# Reshaping a minibinder against a bacterial lipocalin-like protein

The surface covered by this binder was a patch of β-strands and the loops between them. Methionines and other hydrophobic side chains lay there beside a few polar groups and a glycine-rich loop. It belonged to a bacterial lipocalin-like domain-containing protein, and the binder was a helical chain of 85 residues.

Target sequence: MKWILALMAVSALTASAADISGNWKATAEGPNGAMERTFVFKVEGNKVTGESNSSMMGKSTISDGKVEGDTVTFTLNGKFGDQEVKLNYKGKINGNEIKFSSEMAGGGGGGAPIEWTAKKQ

Starting binder: SAKELVKKIFREILKRFFENPKDRPEYVSMIEELFIEFRGFKEAAEAIREAFEELSEEDREEFLDYLRKNYPSLYFIIYALVKKQ

All structures and binding effects here were inferred by computation, not observed in experiments. Each candidate was built from, and compared with, the best design so far, called the baseline.

## 1. Met30→Ile

Met30→Ile seemed to enhance predicted affinity. In the binder's second helix, methionine had rested against the target's Met56 and Phe80. Isoleucine kept both and also reached the target's Ser55, so a shorter, branched hydrophobic group may have fitted this spot better. The candidate became the baseline.

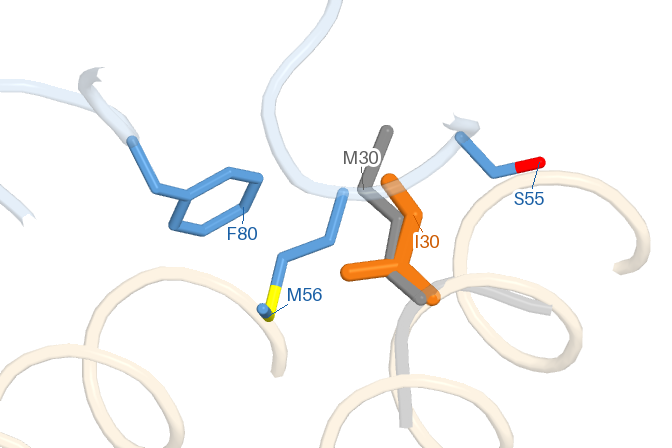
Met30→Ile by the target's Ser55, Met56 and Phe80, with the old side chain gray, the new one orange and target residues blue. These views use one predicted model apiece and draw its polar contacts as dashes; some don't hold up in repeat predictions, and the text doesn't count them.

## 2. Glu19→Asp, Gly40→Ser

After Glu19→Asp and Gly40→Ser, the binder was predicted to bind more loosely. Binder position 19 stayed off the target. In the loop after the second helix, Gly40 had grazed the target's Gly111, Ala112 and Ile114, whereas serine settled against Ala112. The contacts did not explain the decline, and neither substitution was kept.

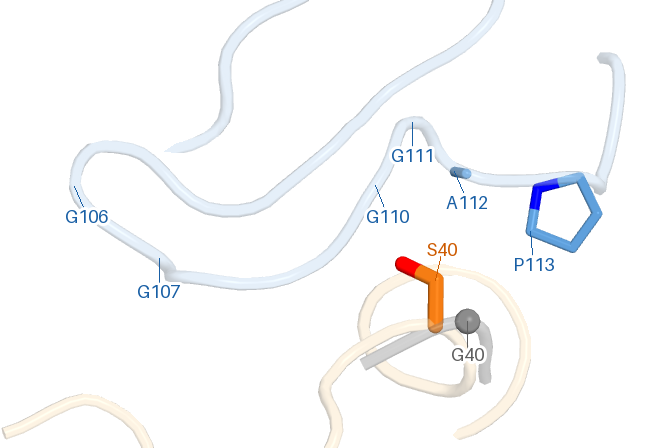
Gly40→Ser near the target's Gly111, Ala112 and Pro113.

## 3. Leu5→Ala, Phe35→Tyr, Ile36→Ala

Given Leu5→Ala, Phe35→Tyr and Ile36→Ala, the model expected diminished binding. The binder's Ile36 had touched the target's Ala28, Gly30, Met35, Ile114 and Trp116, and alanine retained only Met35 and Ile114. Binder residue 5 traded the target's Val85 for Gln83, while either ring at 35 just brushed the target's Pro31. Lost hydrophobic bulk was a plausible cause. The baseline stood.

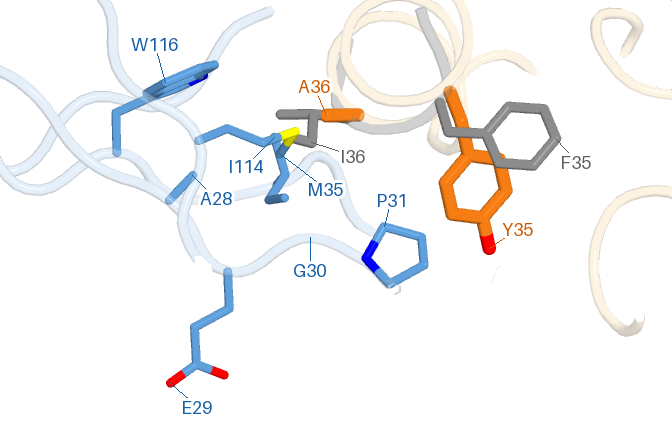
Ile36→Ala and Phe35→Tyr near the target's Pro31, Met35, Ile114 and Trp116.

## 4. Ile30→Leu, Phe41→Ser

Ile30→Leu with Phe41→Ser seemed to cut predicted affinity sharply. The model could no longer place the binder reliably. Serine removed a loop ring that had leaned on the target's Met104, and leucine reshaped the side chain facing the target's Met56 and Phe80. Either could have mattered, and both were dropped.

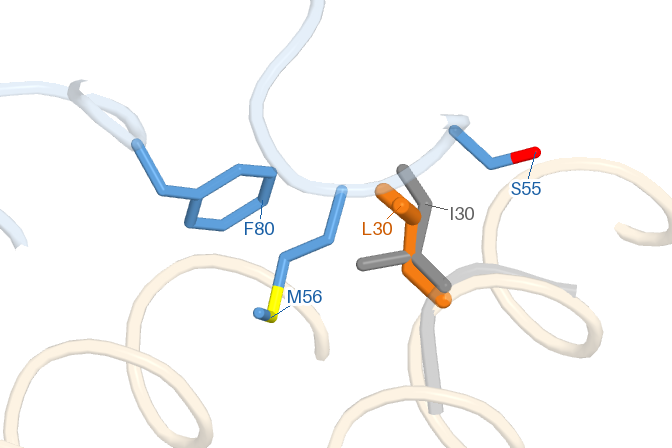
Ile30→Leu, overlaid on the earlier pose, by the target's Ser55, Met56 and Phe80.

## 5. Leu5→Asp, Ile13→Leu, Leu74→Phe

After Leu5→Asp, Ile13→Leu and Leu74→Phe, modelled binding was far looser. No dependable arrangement of the complex emerged. The original residues had met the target's Val85, Phe80 and Pro31, respectively. A charge beside valine may have been costly, but its effect could not be separated from the others. The baseline remained.

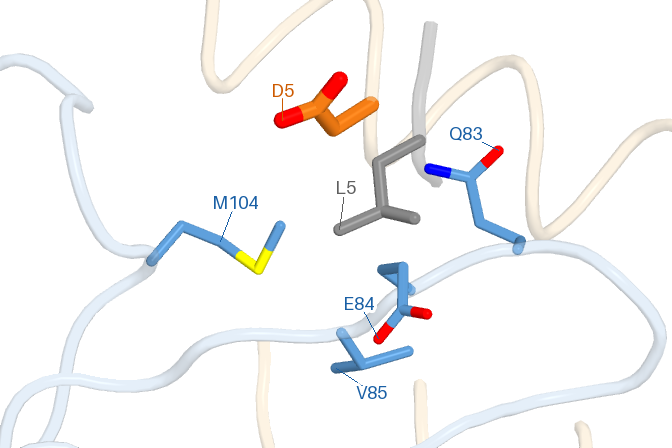
Leu5→Asp near the target's Gln83, Val85 and Met104.

## 6. Ile13→Arg, Lys42→Gln, Ile77→Met

Given Ile13→Arg, Lys42→Gln and Ile77→Met, the model expected greatly diminished binding. The binder's position was again uncertain. Its Ile13 had lain against the target's Phe80 and its Ile77 against the target's Pro31, while Lys42 had no lasting partner. Long, charged arginine may have disrupted the hydrophobic cluster around Phe80. Nothing carried forward.

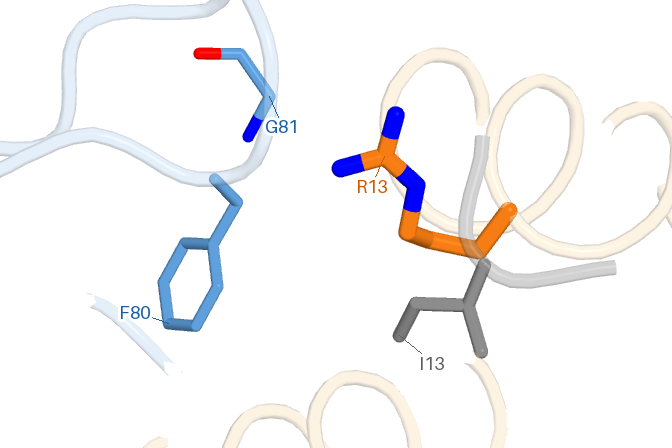
Ile13→Arg beside the target's Phe80 and Gly81.

## 7. Phe41→His

Phe41→His alone seemed to weaken predicted affinity severely. Phenylalanine had sat against the target's Met104, but histidine only skimmed that residue and the target's Gly109 and Gly111. The binder's Glu37 also lost its hydrogen bond to the target's Trp116. A smaller, more polar ring apparently made a poor partner for methionine, and it was discarded.

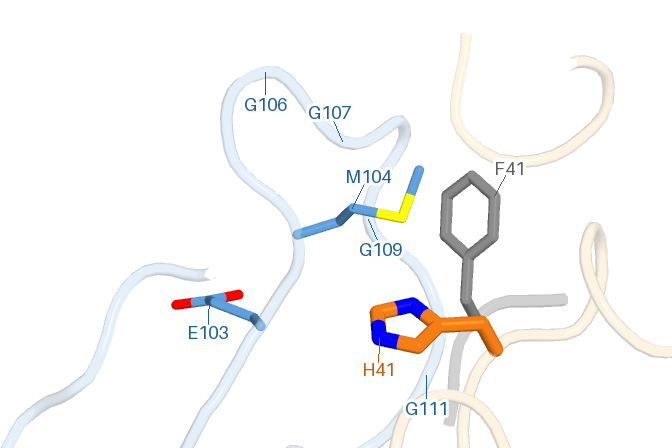
Phe41→His near the target's Met104, Gly109 and Gly111.

## 8. Lys42→Tyr

After Lys42→Tyr, the binder was predicted to bind about as before. Neither side chain, in the binder's third helix, engaged the target consistently, which probably explained why such different chemistry mattered so little. The baseline kept lysine.

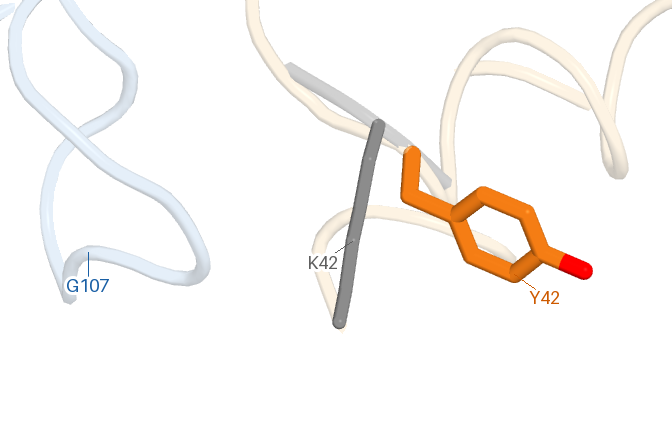
Lys42→Tyr near the target's Gly107.

## 9. Phe35→Tyr, Phe38→Gly, Arg39→Ile

Given Phe35→Tyr, Phe38→Gly and Arg39→Ile, the model expected much poorer binding. The binder shifted on the target. Glycine gave up Phe38's contact with the target's Leu87. Isoleucine lost Arg39's hydrogen bond to the target's Glu29 backbone and its contact with the target's Ile114. Tyr35 met the target's Pro31 more firmly, evidently without compensating. All three were dropped.

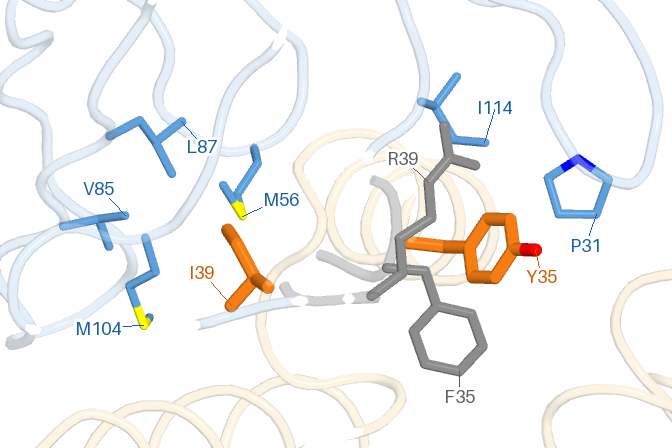
Arg39→Ile and Phe35→Tyr near the target's Pro31, Val85, Leu87 and Ile114, with the old binder overlaid on the new pose.

## 10. Ser29→Lys, Phe41→Tyr, Lys42→Pro

Ser29→Lys, Phe41→Tyr and Lys42→Pro together seemed to enhance predicted affinity. Tyrosine preserved the ring's contact with the target's Met104, hydrogen-bonded to that residue's backbone and reached the target's Gly111. Lys29 lay against the target's Ser55, which serine had only grazed, while Pro42 stayed clear. Tyrosine's mix of ring and hydroxyl offered a plausible explanation, though it was never tested alone. All three entered the baseline.

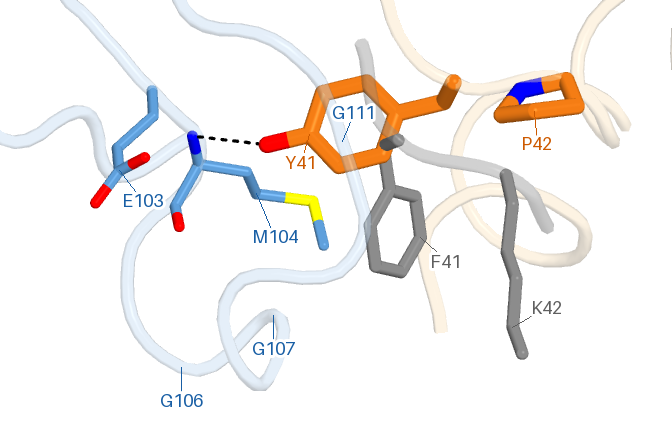
Phe41→Tyr and Lys42→Pro near the target's Met104, Gly107 and Gly111.

## 11. Glu32→Val, Ile77→Thr

After Glu32→Val and Ile77→Thr, the binder was predicted to bind tighter. The binder's Glu32 had hardly reached the target's Asn32, whereas valine nestled against Asn32 and Gly33. In the fifth helix, threonine exchanged isoleucine's contact with the target's Pro31 for a hydrogen bond to Asn32. Compact side chains may have suited this turn, even though the binder's Glu33 lost its salt bridge to the target's Arg37. Both substitutions joined the baseline.

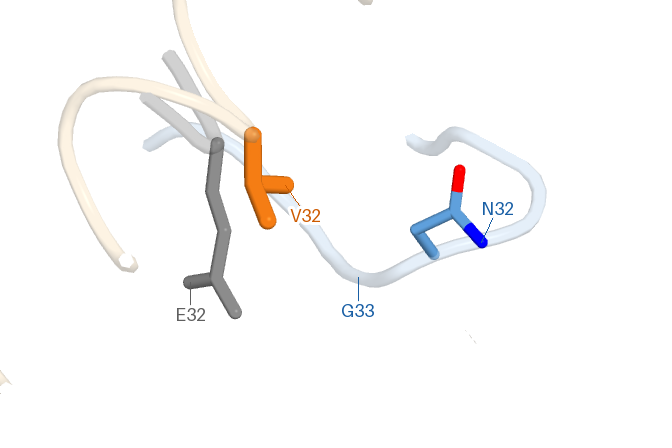
Glu32→Val beside the target's Asn32 and Gly33.

## 12. Val6→Phe, Tyr41→His

Given Val6→Phe and Tyr41→His, the model expected greatly diminished binding. Phe6 reached the target's Met104 from the first helix, where valine had made no regular contact. Histidine, however, left Met104 and hydrogen-bonded to the target's Gly108 backbone instead. The result echoed candidate 7, although Phe6 could have contributed. The baseline held.

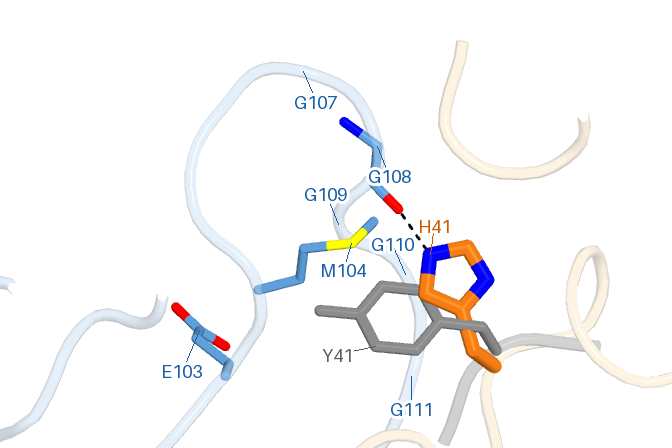
Tyr41→His near the target's Met104, Gly108 and Gly111.

## 13. Ala2→Leu

Ala2→Leu seemed to diminish predicted affinity. Near the binder's N-terminus, leucine pressed against the target's Met104, which alanine had merely brushed. Meanwhile the binder's Leu5 lost Met104, and its Arg39 lost the target's Ile114. The added bulk may have displaced existing contacts, and it was not kept.

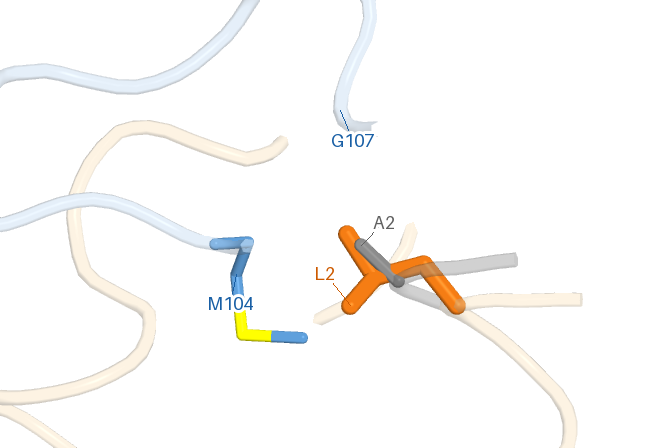
Ala2→Leu near the target's Met104 and Gly107.

## 14. Val6→Phe, Phe18→Lys, Gly40→Ser

After Val6→Phe, Phe18→Lys and Gly40→Ser, modelled binding was far looser. Phe6 again reached the target's Met104. Ser40, like glycine, hydrogen-bonded to the target's Ala112 backbone, and it also touched the target's Gly111. But the binder's Leu5, Arg16 and Arg39 lost the target's Val85, Phe80 and Ile114, respectively. Binder position 18 stayed off the target, so any effect there was presumably indirect. The baseline was unchanged.

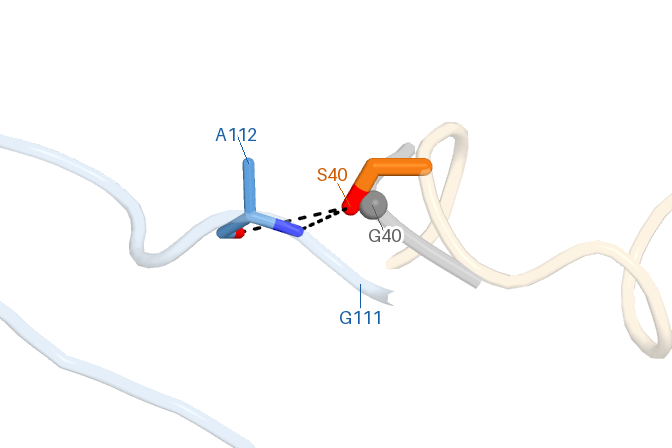
Gly40→Ser beside the target's Gly111 and Ala112.

## 15. Lys8→Asn, Tyr41→His, Lys84→Ser

Given Lys8→Asn, Tyr41→His and Lys84→Ser, the model expected diminished binding. Asn8 maintained lysine's contact with the target's Gln83, and binder position 84 remained outside the interface. Histidine kept the target's Gly111 but lost both the packing and the hydrogen bond at the target's Met104, making it the likeliest cause. None was retained.

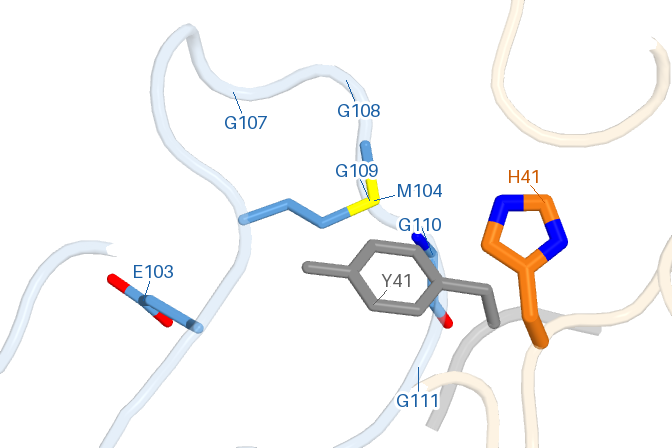
Tyr41→His by the target's Met104, Gly110 and Gly111.

## 16. Ile36→Val, Tyr41→Ala

Ile36→Val with Tyr41→Ala seemed to reduce predicted affinity sharply. Valine held the target's Met35 but lost Gly30 and Ala34. Alanine abandoned the target's Met104 and only skimmed its glycine-rich loop. The binder's Glu33 regained its salt bridge to the target's Arg37, which apparently could not offset the lost bulk. The baseline stood.

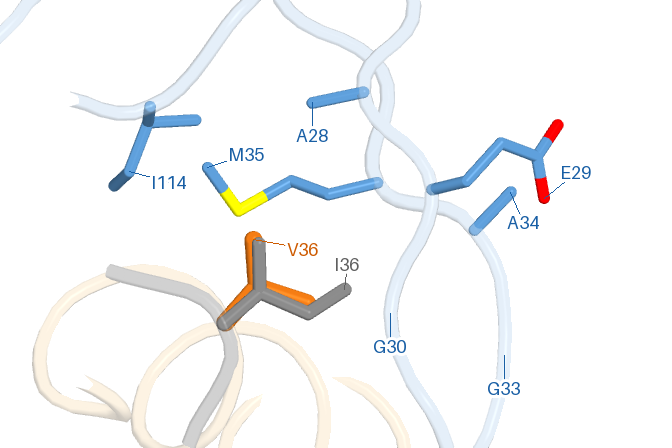
Ile36→Val near the target's Gly30, Ala34 and Met35.

## 17. Ala2→Leu, Tyr41→His, Phe76→Ala

After Ala2→Leu, Tyr41→His and Phe76→Ala, the binder was predicted to bind much more loosely. Leu2 gained the target's Met104 while His41 lost it, and the binder's Val32 left the target's Asn32 and Gly33. Neither residue at binder position 76 engaged the target, though removing the ring may have disturbed the binder's own fold. All three were dropped.

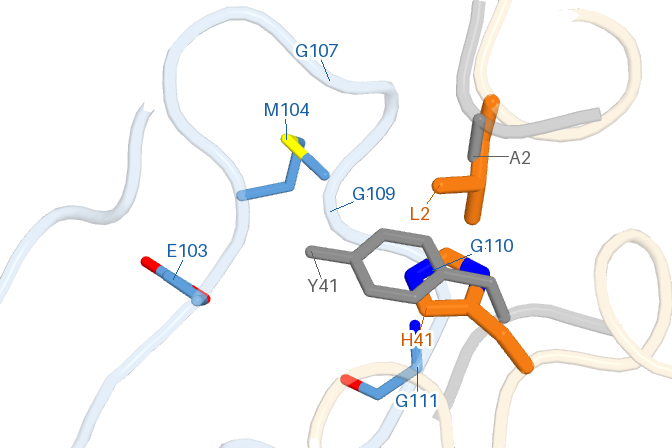
Tyr41→His and Ala2→Leu near the target's Met104 and Gly111.

## The final design

Candidate 11 was the best overall, carrying Ser29→Lys, Met30→Ile, Glu32→Val, Phe41→Tyr, Lys42→Pro and Ile77→Thr. Its interface was modelled with confidence, and its predicted binding far surpassed that of the starting design.

Final binder: SAKELVKKIFREILKRFFENPKDRPEYVKIIVELFIEFRGYPEAAEAIREAFEELSEEDREEFLDYLRKNYPSLYFTIYALVKKQ

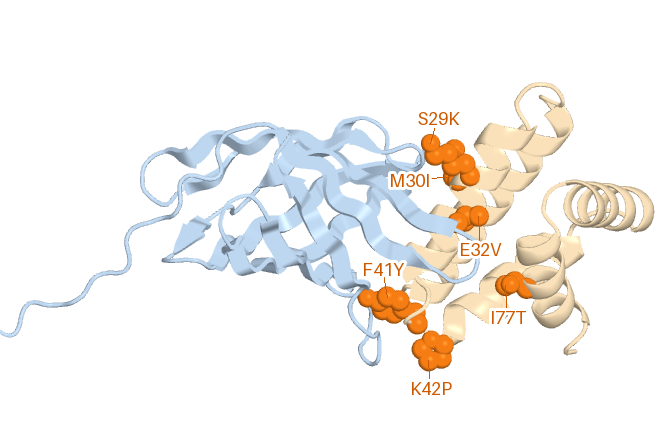
The whole final complex, with the target pale blue, the binder pale orange and side chains that differ from the start as orange spheres.

## What this target wanted

The predictions favored hydrophobic cover for the target's Met56 and Phe80, supplied chiefly by the binder's Ile9, Ile13, Ile30 and Leu34. The target's Met104 was best served by a large aromatic ring at binder position 41, with tyrosine adding a backbone hydrogen bond and the binder's Leu5 and Phe38 alongside. Binder position 36 fared best as isoleucine, against the target's Met35.

Polar contacts completed the favored design. The binder's Glu37 paired with the target's Arg37, its Lys29 bonded to the target's Ser55, and its Arg39 and Gly40 bonded to target backbone. At the target's Asn32, the predictions favored compact Val32 together with hydroxyl-bearing Thr77, a pair tested only jointly.

The predictions argued against histidine at binder position 41 and leucine at 2. Less certainly, since other substitutions came with them, they disfavored small residues at 36, 38 or 41, charges at 5 or 13, phenylalanine at 6 and serine at 40. Crowding more side chains onto the target's Met104 was never rewarded, whereas keeping the large ring beside it was common to every predicted improvement.